Biochemist: The target is putative glycine cleavage system H protein 3 from Dictyostelium discoideum.

Target sequence: MISNFLKSNNIKNNSPFRSFCTRYSESHEWIKFNHRNKTCTLGITKYASDQLKSIVNINLPDLNSTITRKQPFGNIESTKTVADLFSDVDGKAVLLNSDVIVDPTIVSHSPEDKGWLIKMESNDFESFNKMMTKSEYGQFLKDINKSNV

Starting minibinder: DEEESELELLQEFNEAIVKLIRAYKKGEISDSEFFKRFKEIYKKIKENPRLRKAIDEYGGAFALPALALAKKLQ

Co-folded model of the target and the binder:
Amino acid sequence: MISNFLKSNNIKNNSPFRSFCTRYSESHEWIKFNHRNKTCTLGITKYASDQLKSIVNINLPDLNSTITRKQPFGNIESTKTVADLFSDVDGKAVLLNSDVIVDPTIVSHSPEDKGWLIKMESNDFESFNKMMTKSEYGQFLKDINKSNV
Amino acid sequence: DEEESELELLQEFNEAIVKLIRAYKKGEISDSEFFKRFKEIYKKIKENPRLRKAIDEYGGAFALPALALAKKLQ
Repeated sequence: MISNFLKSNNIKNNSPFRSFCTRYSESHEWIKFNHRNKTCTLGITKYASDQLKSIVNINLPDLNSTITRKQPFGNIESTKTVADLFSDVDGKAVLLNSDVIVDPTIVSHSPEDKGWLIKMESNDFESFNKMMTKSEYGQFLKDINKSNV
Repeated sequence: DEEESELELLQEFNEAIVKLIRAYKKGEISDSEFFKRFKEIYKKIKENPRLRKAIDEYGGAFALPALALAKKLQ
């Protein structure tokens, strides 16, 4: 993965979006790693957004807060419930998405693009590589839907 | 300036905007004061090529919905 970002043919052959690596958690967060600047971006998946319905408020940590795996770092409030936010990697919150703080409906409409929540500085590649790929997450969603029959 | 990283520069503006939005949502400042302060921050962003470069590098939409909200409140 990293060597591909450094190779000219990866840069020449790929759109800007193929220089990213995105992985998924069982708690329905996505993390997109930017290897150029050792930051990653975190948001919720479309599945999570659809389950929450009408998002009304988003509570994010303060800048430079330590983000610890398996500890909630914030939450999303909807008309039906409050969902805790988790990161499957350790890091430090270095940017907050002010757009979603102003207008939480952006997360409803564009959860995996404009609706990102925080950016982290992180070197926790070990934990990131244990997260699901997009294909594995797709299968995971199929599996939990069968269990809910 | 030249000692401050692009990320640190971006964080200063990110924090300023987030603090402003939080204060407004808590009712601590008026619509007019929110709009005034937001316009001042946004102007500095537009006039700062190094900050614009940092936004391109790290991403980050700098409260365009907040600007639209402030315009509606005028």

Structural biologist: Every structure and binding outcome here is predicted, and none is measured.

Biochemist: The first candidate changes the binder by V to R at position 18, R to P at 22, F to K at 62 and L to F at 64. What happens?

Structural biologist: Predicted affinity decreases sharply. No reliable complex emerges, so the new contacts are unknown. Arginine probably fits poorly where valine meets the target's hydrophobic L96 and I101, while proline gives up a salt bridge to target D62 and may distort the binder's first helix.

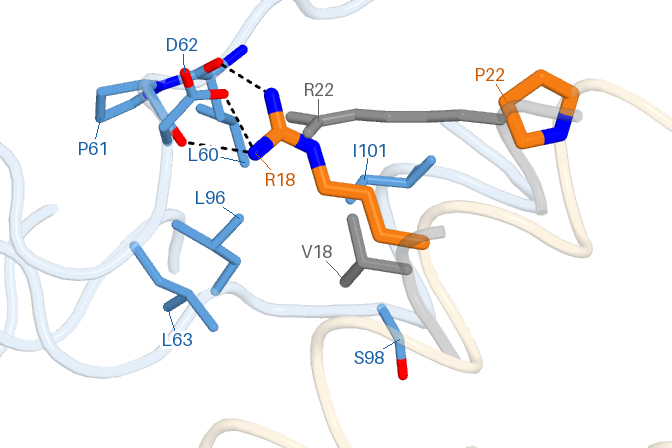
V to R at 18 and R to P at 22 near target D62, L96 and I101, with old side chains gray, new ones orange and target residues blue. These views use one predicted model apiece and draw its polar contacts as dashes; the text counts only contacts that most of the models share.

Biochemist: What about I to L at position 17, Y to K at 58 and G to W at 60?

Structural biologist: That is predicted to be strongly deleterious. Leucine gains contact with target S98 and tryptophan with target W116, but lysine loses the tyrosine's packing against target N37 and T39. Backbone hydrogen bonds from binder E57 and A61 also disappear, and these losses may outweigh the gains.

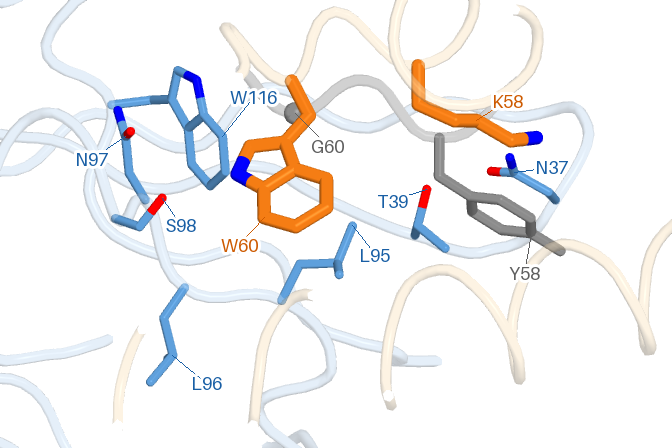
Y to K at 58 and G to W at 60, with target N37, T39 and W116.

Biochemist: And I to W at position 21, Y to D at 58, A to Y at 63 and L to H at 64?

Structural biologist: Predicted affinity decreases greatly, and the binder cannot be placed with confidence. Aspartate is an unlikely substitute for a ring against target N37 and T39, and the larger residues at 21 and 63 could crowd target S98.

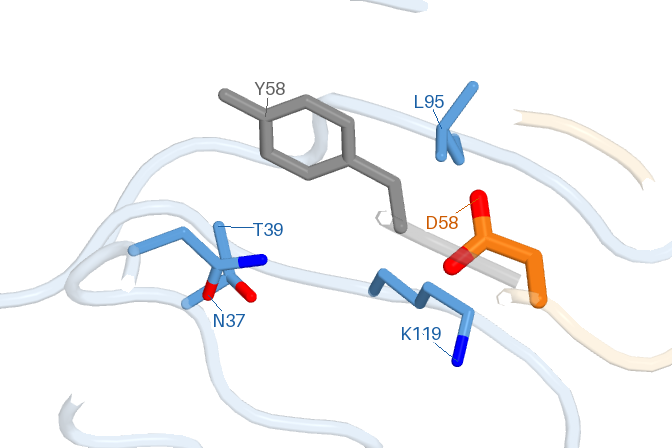
Y to D at 58, overlaid on the earlier pose beside target N37 and T39.

Biochemist: How do L to D at position 7, G to S at 60 and A to R at 61 fare?

Structural biologist: Together they are predicted to be very deleterious. The binder shifts, with position 7 leaving target L95 for target M1 and I2, and binder Y58 losing its packing. Putting a charge beside a hydrophobic patch may contribute.

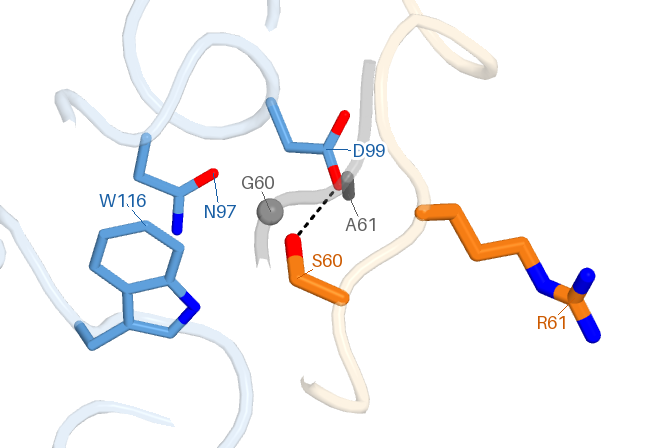
A to R at 61 and G to S at 60, near target N97, D99 and W116.

Biochemist: Take R to M at position 22, K to Y at 25 and A to K at 61.

Structural biologist: There is a large decrease in predicted affinity. Methionine cannot reproduce arginine's salt bridge to target D62 or its hydrogen bond to the target L60 backbone. Position 25 switches its hydrogen bond from target I101 to V102, and the binder's loop loses backbone bonds to target S98.

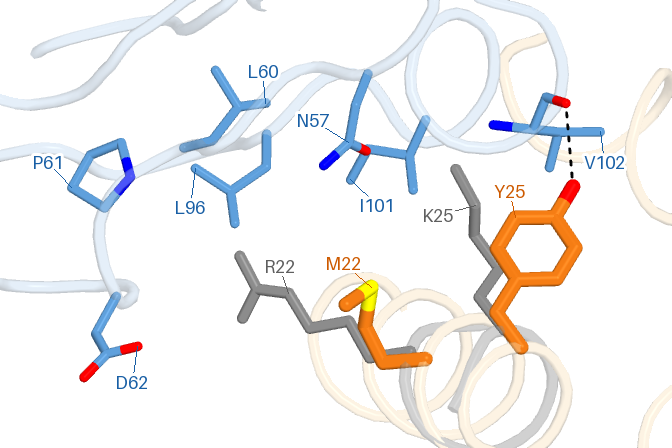
K to Y at 25 and R to M at 22, with target L60, D62, I101 and V102.

Biochemist: What of L to V at position 7, F to Y at 62, L to I at 64 and P to A at 65?

Structural biologist: The set is predicted to be strongly deleterious, so the starting design is still the reference. Alanine's backbone bonds to target D99, but the shorter valine no longer reaches target L95, and binder E57 and Y58 lose contacts with target N37.

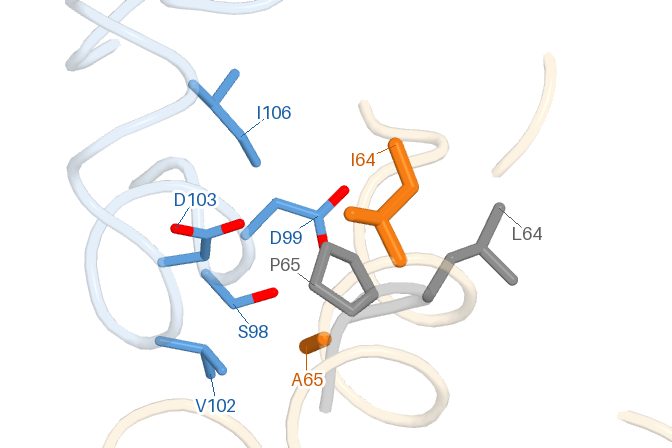
P to A at 65 and L to I at 64, beside target D99 and V102.

Biochemist: And G to E at position 59, L to P at 64 and P to A at 65?

Structural biologist: Predicted affinity increases, and all three replacements enter the new reference. Proline effectively moves one place earlier in the fourth helix, resting against target D99, while alanine supplies a backbone NH that can bond to that aspartate. The glutamate has no lasting contact. Binder L7, V18 and Y58 gain packing, although loop bonds to target S98 go. The rearranged helix start may suit the target better, but no replacement is tested alone.

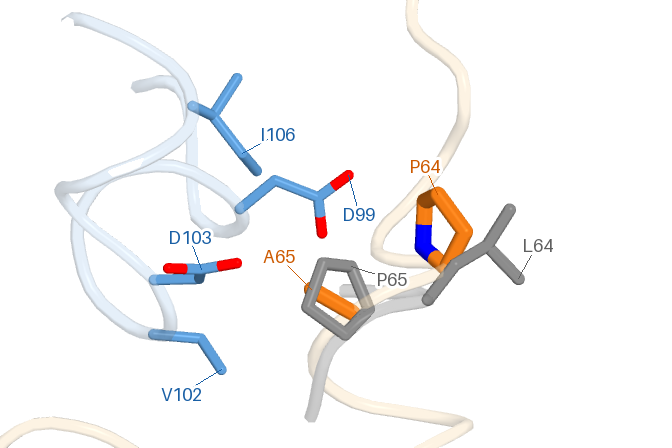
P to A at 65 and L to P at 64, beside target D99 and V102.

Biochemist: From there, what about L to A at position 10, E to Q at 15, Y to F at 58 and A to S at 63?

Structural biologist: Predicted affinity decreases. Serine hydrogen-bonds to target S98 and D99, but alanine hardly reaches target L95, which binder L7 also leaves. Uncovering that leucine is a plausible cost.

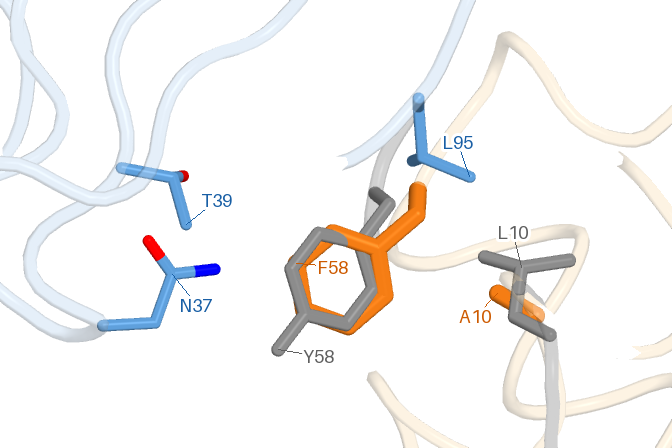
Y to F at 58 and L to A at 10, with target N37, T39 and L95.

Biochemist: Consider E to R at position 15, A to S at 63 and A to G at 66.

Structural biologist: This candidate is predicted to be neutral, and the reference stays. Arginine lies against target L63 as glutamate does, and position 66 still only grazes the target. Serine's new hydrogen bonds to target S98 and D99 bring no evident net gain.

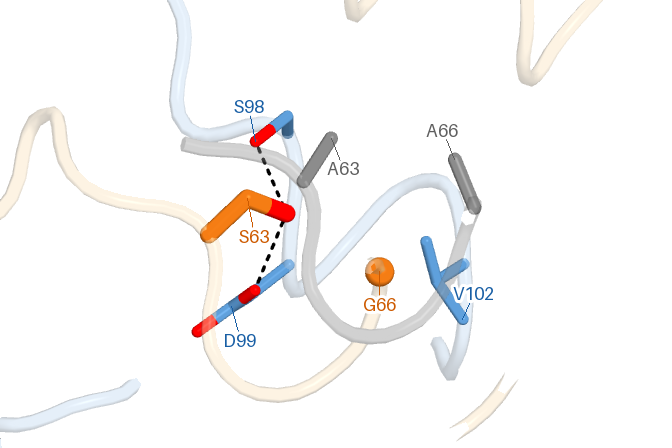
A to S at 63 and A to G at 66, near target S98, D99 and V102.

Biochemist: What follows from E to H at position 15, R to M at 22 and Y to M at 58?

Structural biologist: They are predicted to be deleterious. Histidine scarcely meets target L63, and position 22 loses its bonds to target L60 and D62. Methionine at 58 reaches target L95 and K119 but not N37 or T39, suggesting it covers this surface less well than a ring.

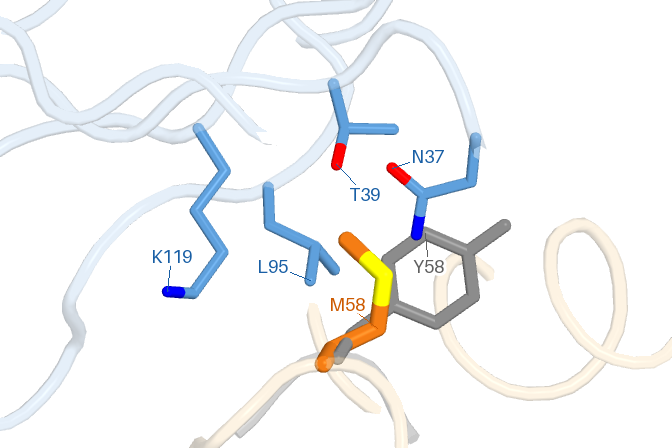
Y to M at 58, among target N37, T39, L95 and K119.

Biochemist: And E to R at position 15, Y to F at 58 and A to G at 66?

Structural biologist: Predicted affinity is essentially unchanged, so none is kept. Phenylalanine preserves the tyrosine's contacts, implying that the hydroxyl is dispensable. Glycine gains a backbone bond to target D99, while binder E57 loses its own to target N37.

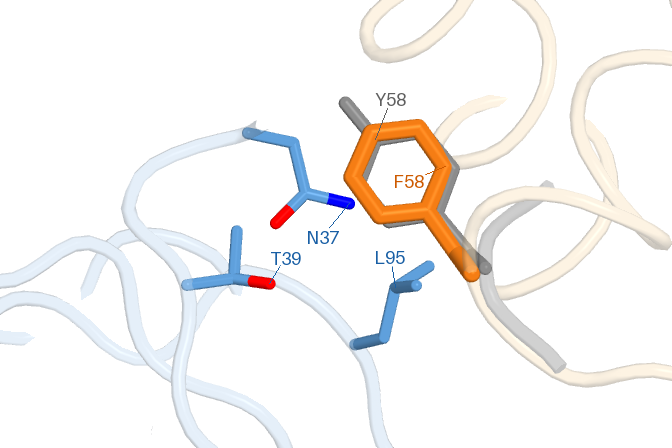
Y to F at 58, with target N37, T39 and L95.

Biochemist: How about L to F at position 7, N to D at 14 and A to V at 66?

Structural biologist: Predicted affinity decreases steeply, with no trustworthy arrangement of the pair. In the reference, binder N14 hydrogen-bonds to the backbone of target L96. Aspartate lacks the amide's donor group and would put a charge beside target L95, which may be part of the reason.

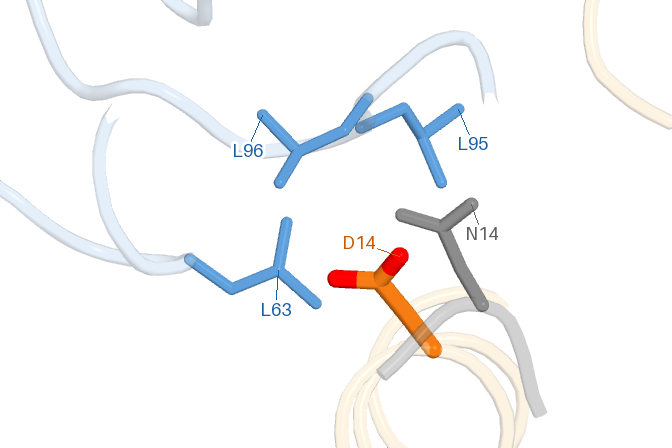
N to D at 14, overlaid on the earlier pose near target L63, L95 and L96.

Biochemist: What do L to Y at position 7, P to F at 64 and A to W at 66 do?

Structural biologist: They are predicted to be highly deleterious. Tyrosine retains contact with target V94 but loses target L95 and E121. Neither new ring in the fourth helix engages steadily, so the proline's packing against target D99 goes unreplaced.

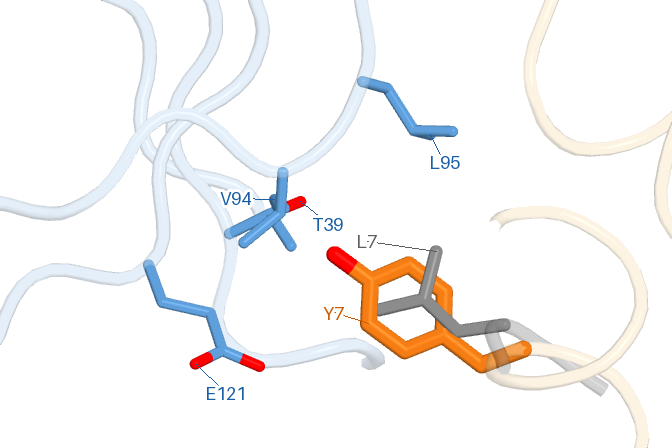
L to Y at 7 near target V94, L95 and E121, with the old binder overlaid on the new pose.

Biochemist: Take Q to Y at position 11, A to L at 63 and A to L at 65.

Structural biologist: Predicted affinity decreases markedly. Tyrosine exchanges glutamine's hydrogen bonds with target N64 and V94 for bonding to target E121, and leucine at 65 reaches target I106. Binder L7 loses its hold on target V94 and L95, perhaps because the tyrosine now occupies that surface.

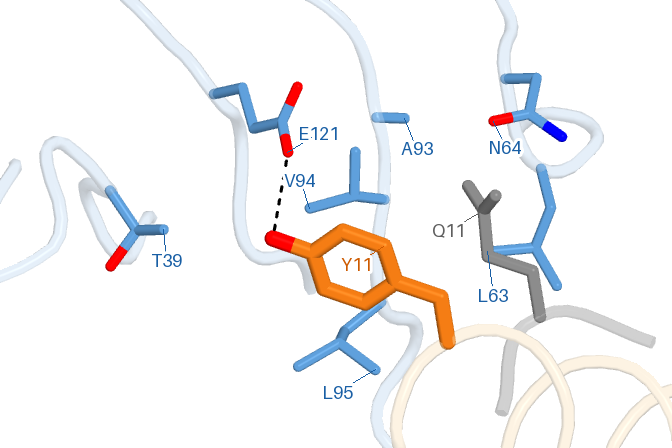
Q to Y at 11, with target N64, V94, L95 and E121.

Biochemist: And E to V at position 15, E to T at 59 and A to R at 63?

Structural biologist: That combination is predicted to be strongly deleterious. Valine still meets target L63, threonine reaches target W116 and arginine lies against target D99. Binder L7, V18 and E57 lose some interactions, but the contacts do not readily explain so large an effect.

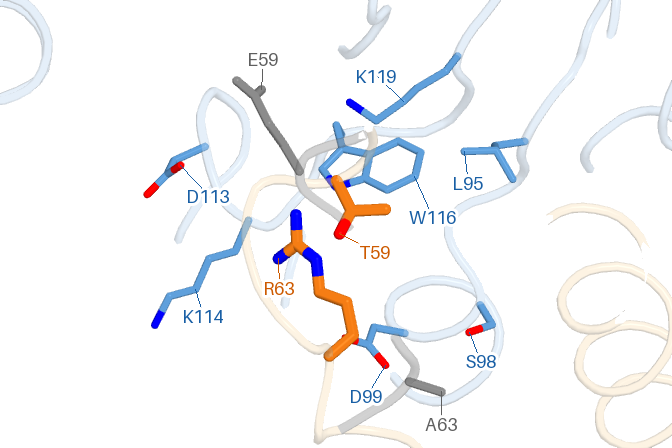
E to T at 59 and A to R at 63, near target D99 and W116.

Biochemist: What about R to V at position 22, P to R at 64 and A to F at 65?

Structural biologist: Predicted affinity decreases greatly. The binder moves, positions 64 and 65 let go of target D99, and phenylalanine settles on target V102. Valine cannot pair with target D62, so polar anchoring probably suffers in both regions.

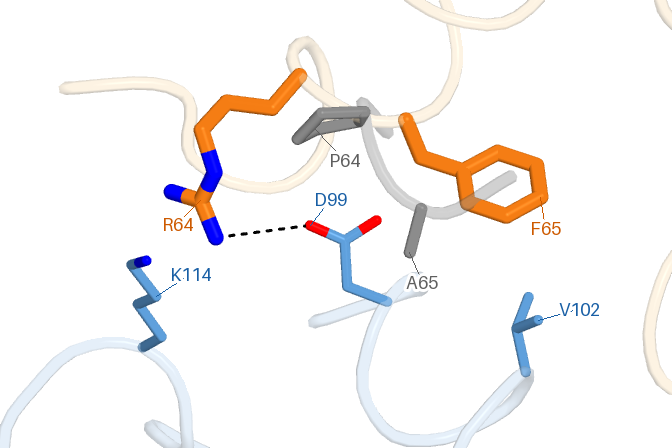
A to F at 65 and P to R at 64 near target D99 and V102, with the old binder overlaid on the new pose.

Biochemist: How do L to I at position 10, N to I at 14 and A to Y at 65 compare?

Structural biologist: They are predicted to be severely deleterious, and the binding geometry is uncertain. Isoleucine's side chain cannot make asparagine's hydrogen bond to target L96, and beta-branching at 10 and 14 may disturb the helix against target L95.

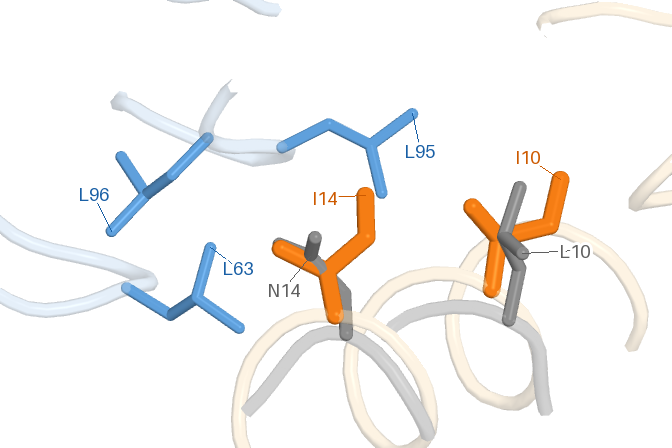
N to I at 14 and L to I at 10, overlaid on the earlier pose beside target L95 and L96.

Biochemist: Consider E to R at position 4, E to R at 15, G to L at 60 and A to G at 66.

Structural biologist: This candidate is predicted to be beneficial and becomes the reference. Where the loop's glycine has no stable contact, leucine nestles against target L95, W116 and K119. Position 66 gains a backbone bond to target D99, position 15 stays on target L63, and position 4 remains unengaged. The replacements at 15 and 66 also occur in the neutral candidates, so added hydrophobic burial is a plausible explanation, though it is not isolated.

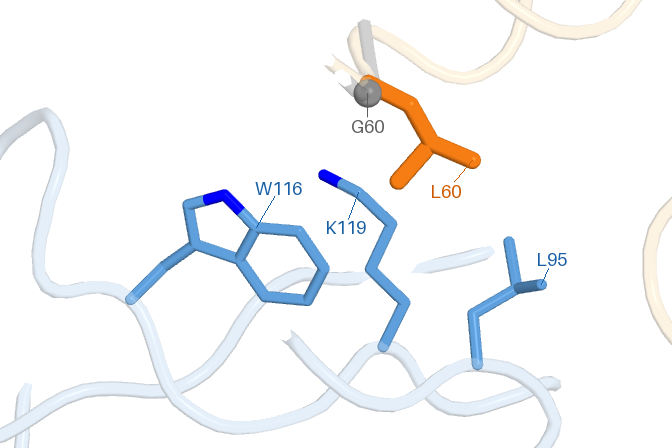
G to L at 60, with target L95, W116 and K119.

Biochemist: And L to V at position 7, I to W at 21 and E to Q at 57?

Structural biologist: Predicted affinity decreases sharply. Valine gives up leucine's packing on target V94, L95 and E121. Tryptophan keeps target V102 but loses S98 and I101, and position 57 loses its backbone bond to target N37. Both hydrophobic replacements seem mismatched in size.

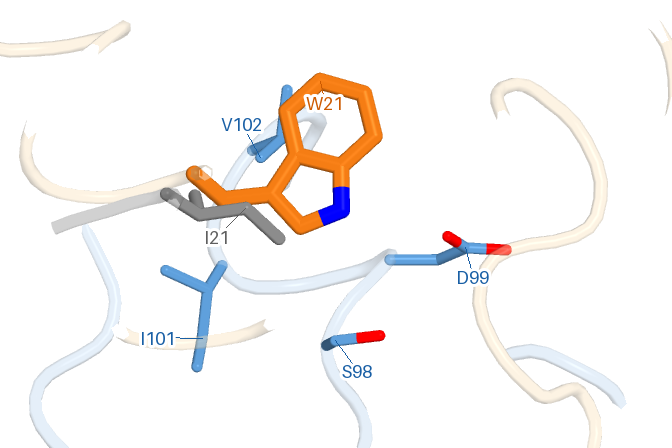
I to W at 21, near target S98, I101 and V102.

Biochemist: Which design comes out best overall?

Structural biologist: The predictions favor the one carrying E to R at positions 4 and 15, G to E at 59, G to L at 60, L to P at 64, P to A at 65 and A to G at 66.

Its sequence: DEERSELELLQEFNRAIVKLIRAYKKGEISDSEFFKRFKEIYKKIKENPRLRKAIDEYELAFAPAGLALAKKLQ

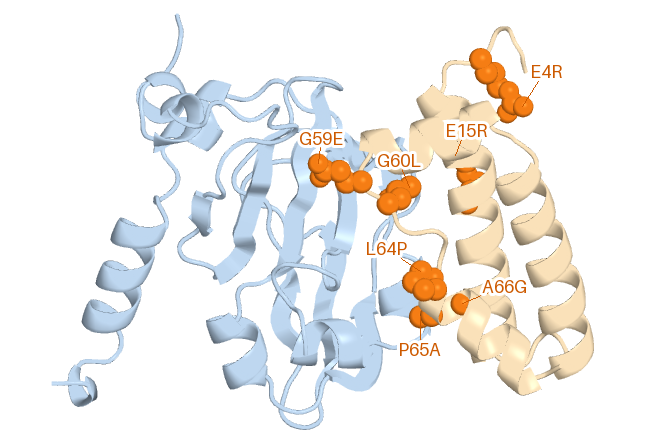
The final complex, with the target pale blue, the binder pale orange and side chains that differ from the start as orange spheres.

Biochemist: So what does this target want from a binder?

Structural biologist: The predictions favor hydrophobic cover for target L95, from binder leucines at 7, 10 and 60 and an aromatic ring at 58. Binder V18 and I21 provide compact aliphatic packing around target I101. Binder Q11, N14 and K25 hydrogen-bond to the target backbone, and binder R22 pairs with target D62. Proline, alanine and glycine at 64 to 66 bring the binder's backbone up to target D99, while position 15 accepts either glutamate or arginine.

Candidates that shorten the leucines at 7 or 10, replace the amides at 11 or 14, remove arginine 22 or the ring at 58, or add bulk at 21 or 63 to 66 all have lower predicted affinity. Because the replacements come in groups, each preference is an inference, but together they favor closely fitting side chains and intact polar anchors over extra bulk.